The target is a beta-lactamase-inhibitor-like, PepSY-like protein from Cohaesibacter.

Target sequence: MSMKRNNKITLCLSGACFALATFAAQAMTQDEAISAATEKLKLTDVSLDYRDSYGQNIRAALPDGTWVEVHLDRDGQINEIEGHRKRGFSEQSVRMLIPAEILQNPSYPSEAHFQKLDFKDGYKVEIEGYGPNSREFKAEFRHDGKLLELKKEK

Starting minibinder: MNMTAEEIAAEAFRLMAEHAGPLESLVQVFRKRLYKNGLDPDSPESQRVQAELVREYAEYLARQ

In silico complex, binder last:
Amino acid sequence: MSMKRNNKITLCLSGACFALATFAAQAMTQDEAISAATEKLKLTDVSLDYRDSYGQNIRAALPDGTWVEVHLDRDGQINEIEGHRKRGFSEQSVRMLIPAEILQNPSYPSEAHFQKLDFKDGYKVEIEGYGPNSREFKAEFRHDGKLLELKKEK
Amino acid sequence: MNMTAEEIAAEAFRLMAEHAGPLESLVQVFRKRLYKNGLDPDSPESQRVQAELVREYAEYLARQ
């Protein structure tokens, strides 16, 4: 070890967490990806929507009956969830997808009405939703929970 | 003018470090950007670059 003597990296030789992360990033078949998303979000009435060079969009109903569009990237990971038209969807329905550090930020819009949840190719979390007066908001978070942006429309 | 796998890895590292992203997100970003540059993430070259990227980022995270 010619590194700067950081013992944490040596103690991280319980590489199960690195192996799991690497393994989770491998490609899935389309059917596997749809099944995984369906199980995670408890979707019903799943149908294929658009396919593009970046992945597969599906339409489905959340457990409360709300219709959403879910974009799965080419490896089968959930990249974006968007409410059908301007109806939106409950934050509670997608809370399991949100990193714990973000959930603990006081600015996190818990129990809000979301219009879009976007993981921005995996490097941050962007949320668009509606406030008390149906006014739109946009919030962006780093993975460690730091608020990057909070915008509220009039 | 597509980027090489090494150039994509450098950009993915910088982006993830800037956003304090975890290791699993780094791999997702790298793979997605390979796709966008017409590269096969499962090719031997891409996998070799990915392994080095993961090792370097793990060392970076350990220093934070």

Every structure and outcome here is a computational prediction, not a laboratory measurement.

## Round 1

Q: Binder Lys32 forms a salt bridge with target Asp73, hydrogen-bonds to Asn79 and touches Asp121; binder Ala62 touches target Ile9. Would the K32R, A62R variant bind better or worse than the starting design, our first reference?

A: Better, by prediction, and it becomes the reference. Arg32 keeps lysine's partners and adds hydrogen bonds to the target backbone at Ile78 and Asp121, while Arg62 makes no lasting contact. The extra hydrogen-bond donors at position 32 may explain the gain, but this round cannot separate the swaps.

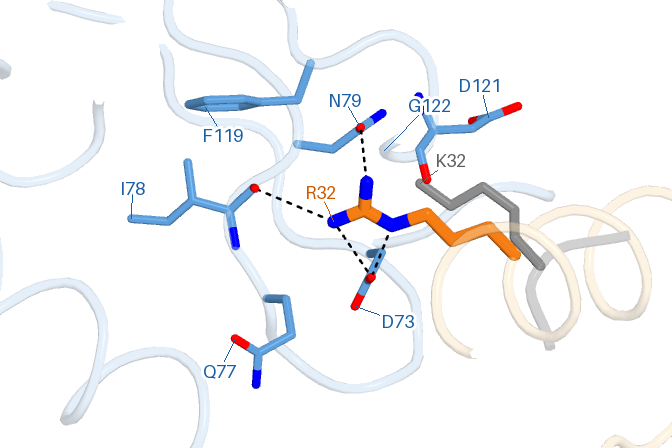
K32R, with the old side chain gray, the new one orange, and target residues including Asp73, Ile78, Asn79 and Asp121 blue. Dashes in these pictures mark polar contacts in a single prediction; only those that persist from model to model count as bonds in the text.

## Round 2

Q: Binder Ala20 grazes target Arg142, His143 and Asp144, while Arg32 holds the network just described. Are A20E and R32N together favourable or unfavourable for binding?

A: Unfavourable, as computed. No reliable pose emerges. Asparagine is probably too short to replace arginine and lacks its charge, though A20E may also contribute.

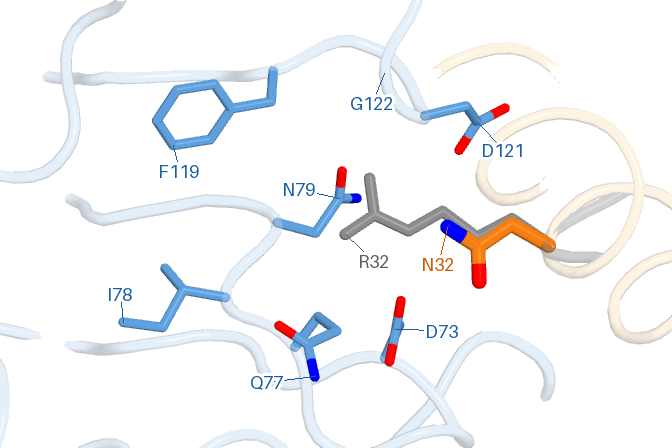
R32N beside target Asp73, Asn79 and Asp121.

## Round 3

Q: Binder Leu15 rests against target Tyr123, and binder Arg33 pairs with target Asp121. After L15F and R33Y, does binding go down?

A: Yes, predicted binding drops sharply. The binder's placement is uncertain; crowding by phenylalanine, loss of the salt bridge, or both could be responsible.

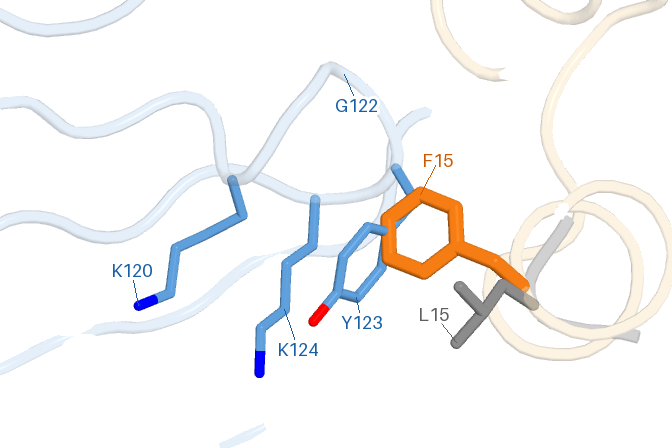
L15F near target Tyr123 and Lys124.

## Round 4

Q: Binder Glu18, in the first helix, only brushes target Arg142. Would E18Y bind better or worse?

A: Worse than the reference, in the model. Tyr18 makes a backbone hydrogen bond to target Arg142, but binder Arg33 loses its salt bridge with target Asp121, possibly a poor trade.

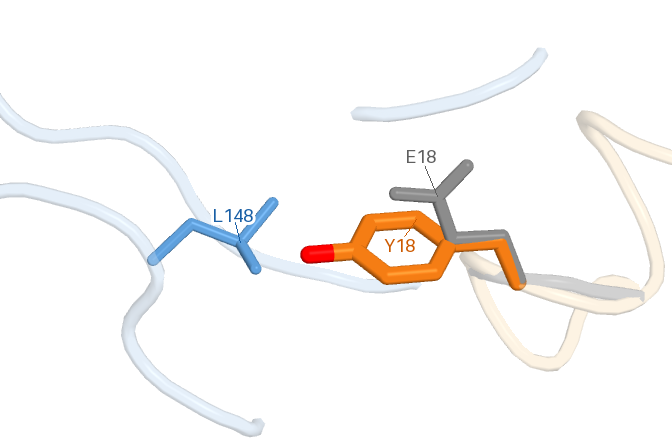
E18Y near target Leu148.

## Round 5

Q: Binder Ser25, in the second helix, lightly contacts target Gly122 and His143. Is S25E favourable or unfavourable?

A: Strongly unfavourable, by prediction. No dependable pose is found. Glutamate may be too large to fit against these target loops.

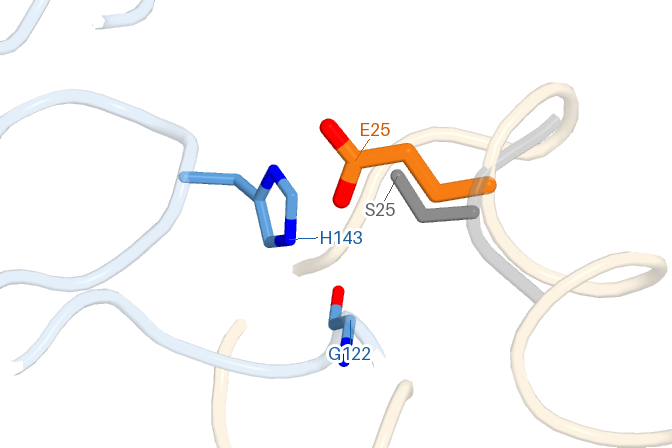
S25E beside target Gly122 and His143.

## Round 6

Q: Gly21, in a binder loop, skims target His143, as does Ser25. Does binding fall after G21H and S25V?

A: Yes, it is predicted to fall steeply. The new contacts are uncertain. Histidine may restrict the loop, while valine adds bulk and removes a hydroxyl; either could hurt.

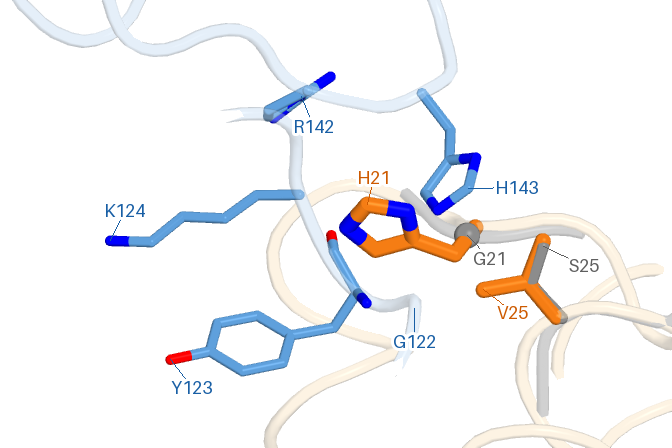
G21H and S25V near target Gly122, Tyr123 and His143.

## Round 7

Q: Binder Arg32 and Arg33 form salt bridges with target Asp73 and Asp121, respectively. Would the R32Y, R33G variant bind better or worse?

A: Far worse than the reference, as modelled, with no convincing pose. Removing both positive charges from beside an acidic patch is a likely cause, and glycine may also loosen the helix.

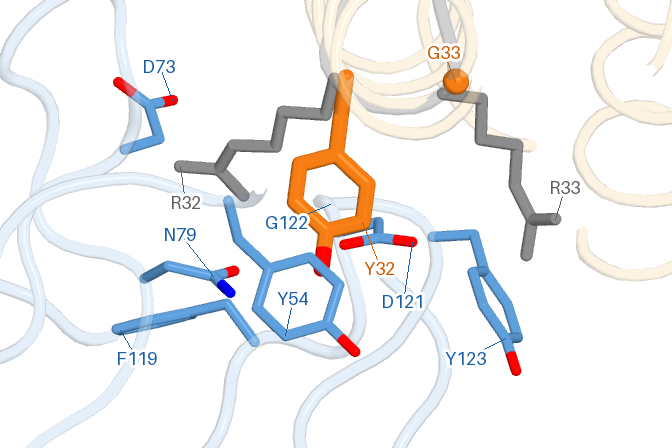
R32Y and R33G near target Asp73, Asn79 and Asp121.

## Round 8

Q: Binder Arg32 reaches target Asp73, Asn79 and the backbone of Ile78 and Asp121. Is R32K favourable or unfavourable?

A: Unfavourable, the prediction says. Lysine keeps the bonds to Asp73 and Asn79 but loses those to the backbone, and binder Arg33 loses its salt bridge. Since Arg62 stays, this isolates position 32 and suggests that arginine's guanidinium group offers more than charge.

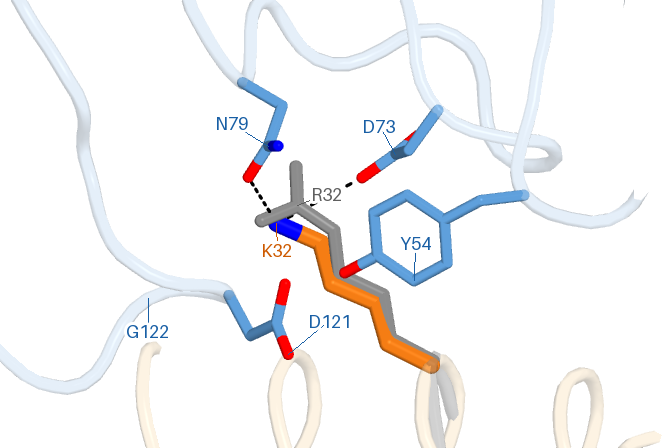
R32K among target Tyr54, Asp73, Asn79 and Asp121.

## Round 9

Q: Binder Leu15 lies against target Tyr123, and binder Ala20 sits at the edge of target Arg142 to Asp144. After L15A and A20L, does binding go down?

A: Yes, computed binding is much weaker. The binder cannot be placed reliably. Alanine may leave the tyrosine ring poorly covered, or the new leucine may crowd the loop.

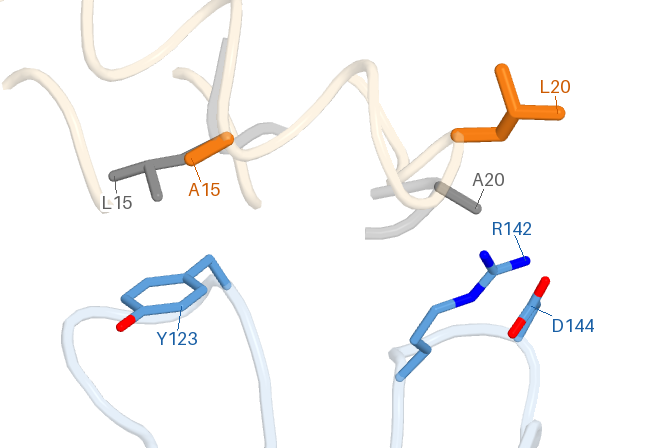
A20L and L15A near target Tyr123, Arg142 and Asp144.

## Round 10

Q: Binder Arg32 still sits among target Asp73, Asn79 and Asp121. Would R32I bind better or worse?

A: Far worse than the reference, by prediction. No trustworthy pose results. Isoleucine offers neither charge nor side-chain hydrogen bonds, so it probably suits this polar site poorly.

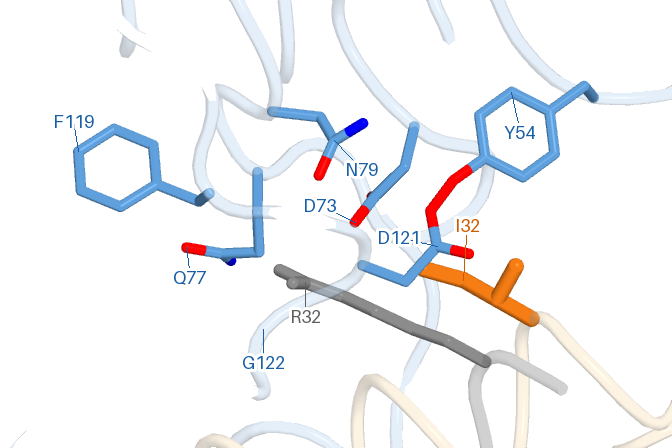
R32I beside target Asp73, Asn79 and Asp121.

## Round 11

Q: Binder Lys36 leans on target Tyr54 and forms a salt bridge with Asp121. Is K36E favourable or unfavourable?

A: Favourable, as computed, and the swap joins the reference. Glu36 has no stable target contact, but the binder shifts. Its Ser25 now hydrogen-bonds to the backbone of target Asp121 and Gly122, and its Ala20 backbone bonds to target His143, while Arg32 no longer rests on target Asp73. The benefit seems to come indirectly, through this repositioning.

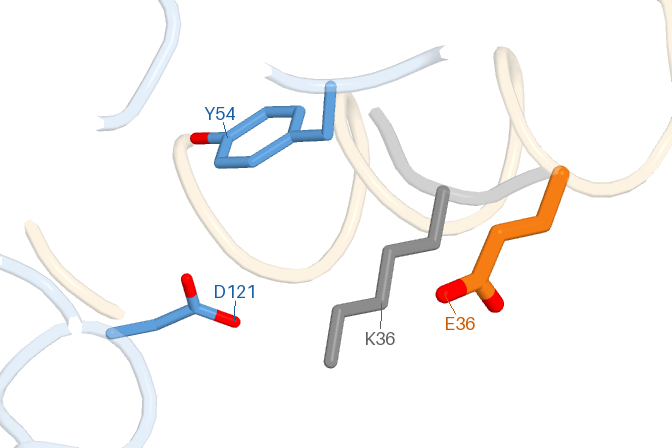
K36E near target Tyr54 and Asp121.

## Round 12

Q: Binder Gln28 touches target Asp121. Does binding drop after Q28R?

A: No, predicted binding rises, making this the new reference. Arg28 keeps that contact, reaches target Gln77 and forms a salt bridge with Asp73. A long, positive side chain plausibly complements this acidic patch better than neutral glutamine.

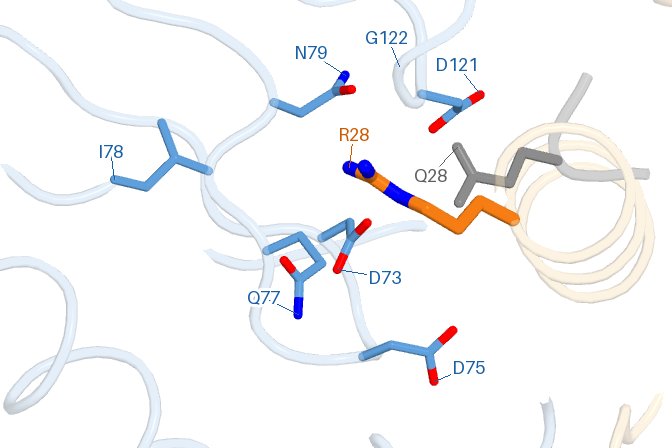
Q28R among target Asp73, Gln77 and Asp121.

## Round 13

Q: Binder Ser25 now hydrogen-bonds to the target backbone at Asp121, Gly122 and Tyr123. Would S25N bind better or worse?

A: Much worse than the reference, in the model, and its pose is unresolved. Asparagine can also form hydrogen bonds, so serine's small size and hydroxyl placement probably matter, consistent with the glutamate and valine variants.

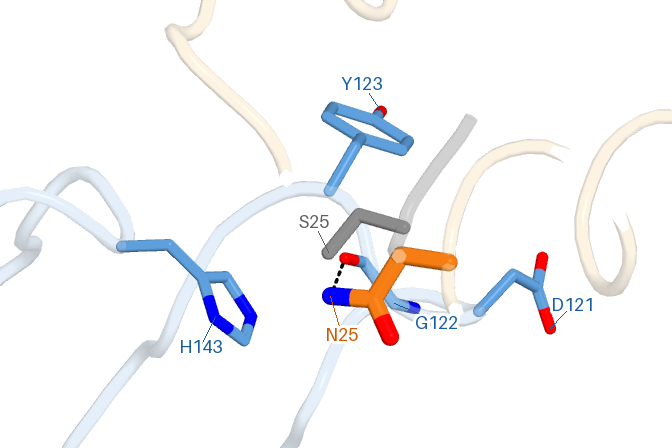
S25N beside target Asp121, Gly122 and Tyr123.

## Round 14

Q: Binder Leu23 contacts target Phe23, while binder Arg32 now lies on target Tyr54 and pairs with Asp121. Are L23M and R32K together favourable or unfavourable?

A: Unfavourable, by prediction. Met23 retains its contact and Lys32 its salt bridge, but the lysine misses Tyr54, and binder Arg31 loses its bridge to target Asp75. Round 8 points toward lysine as the cause, without ruling out methionine.

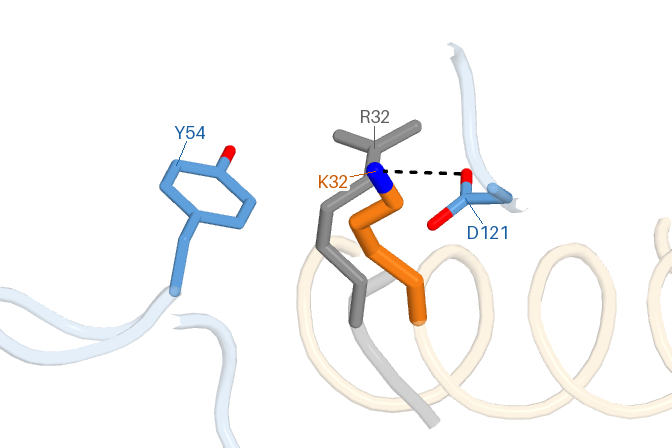
R32K beside target Tyr54 and Asp121.

## Round 15

Q: Binder His19 rests on target Tyr123, and binder Glu36 now touches target Tyr54. After H19P and E36F, does binding go down?

A: Yes, modelled binding falls a long way. There is no reliable pose to inspect. Proline may distort the end of the first helix, though phenylalanine could share the blame.

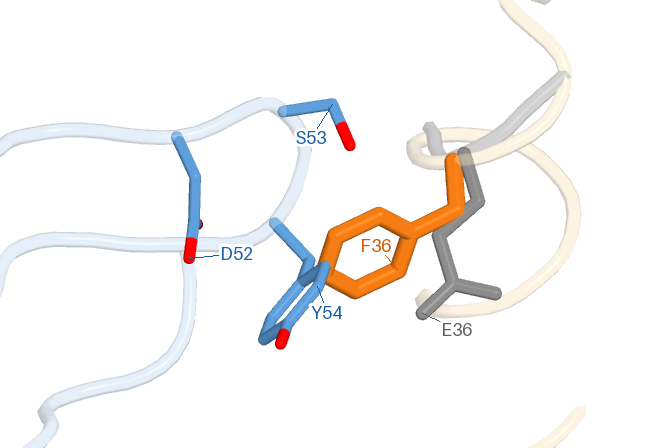
E36F near target Asp52, Ser53 and Tyr54.

## Round 16

Q: Binder Arg31 forms a salt bridge with target Asp75; binder Val54 has no lasting target contact. Would the R31E, V54A variant bind better or worse?

A: Better, as predicted, and both swaps enter the reference. The pose shifts: Glu31 meets target Tyr54, despite lying near the like-charged Asp75, and binder Ala54 stays out of the interface. Binder Arg28 switches from target Asp73 to Asp75, and binder Tyr35 from target Arg74 to Ser53. This rearrangement may outweigh the repulsion, but neither swap can be credited alone.

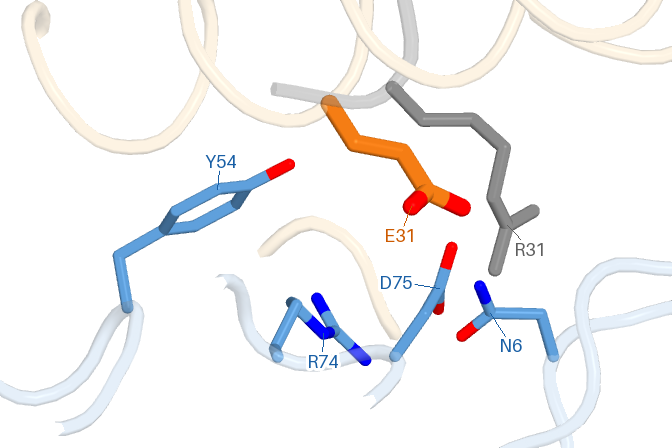
R31E near target Tyr54, Arg74 and Asp75.

## Round 17

Q: Binder Arg28 pairs with target Asp75 and contacts Tyr54 and Asp121; binder Tyr35 hydrogen-bonds to target Ser53 and lies against Tyr54. Are R28M and Y35H together favourable or unfavourable?

A: Strongly unfavourable, as computed, with no clear pose. Methionine cannot form the salt bridge, and histidine may fall short of Ser53; either could explain the drop.

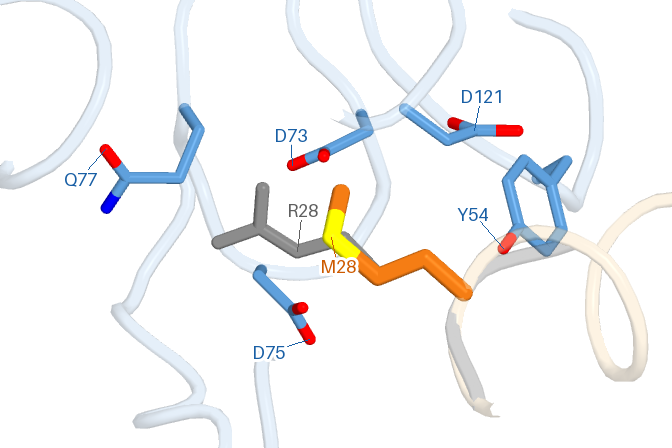
R28M near target Tyr54, Asp75 and Asp121.

## What the target wants

The best design comes from round 16 and carries Q28R, R31E, K32R, K36E, V54A and A62R. Its interface is confidently modelled, and it is predicted to bind far better than the start.

Final sequence: MNMTAEEIAAEAFRLMAEHAGPLESLVRVFERRLYENGLDPDSPESQRVQAELAREYAEYLRRQ

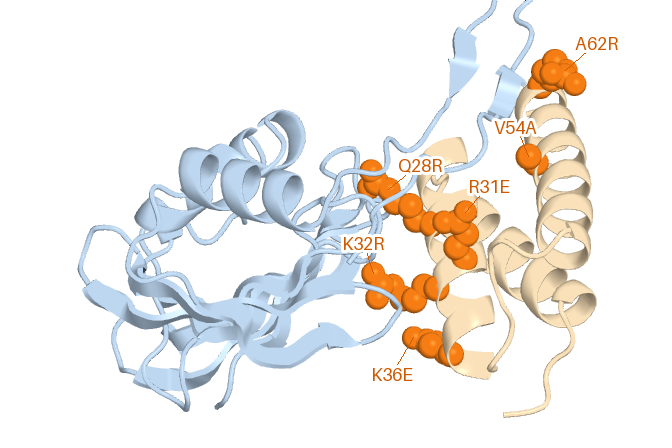
The final complex, with the target pale blue, the binder pale orange, and side chains that differ from the start as orange spheres.

The predictions favour arginine at binder positions 28 and 32, facing target Asp75 and Asp121, and a small serine at 25 to hydrogen-bond with the target backbone from Asp121 to Tyr123. Around these, binder Leu15, Met16, His19 and Val29 give target Tyr123 a largely nonpolar cover, and binder Tyr35 offers a ring and hydrogen bonds at target Ser53 and Tyr54. None of those surrounding residues is swapped alone, so their individual requirements are less certain.

The predictions argue against larger side chains at 25 and against replacing Arg32, even with lysine. They do not reward every salt bridge, however: glutamate is preferred to lysine at 36 and, alongside V54A, to arginine at 31. Positive charge appears most useful at 28 and 32, where it can also lie closely against the target.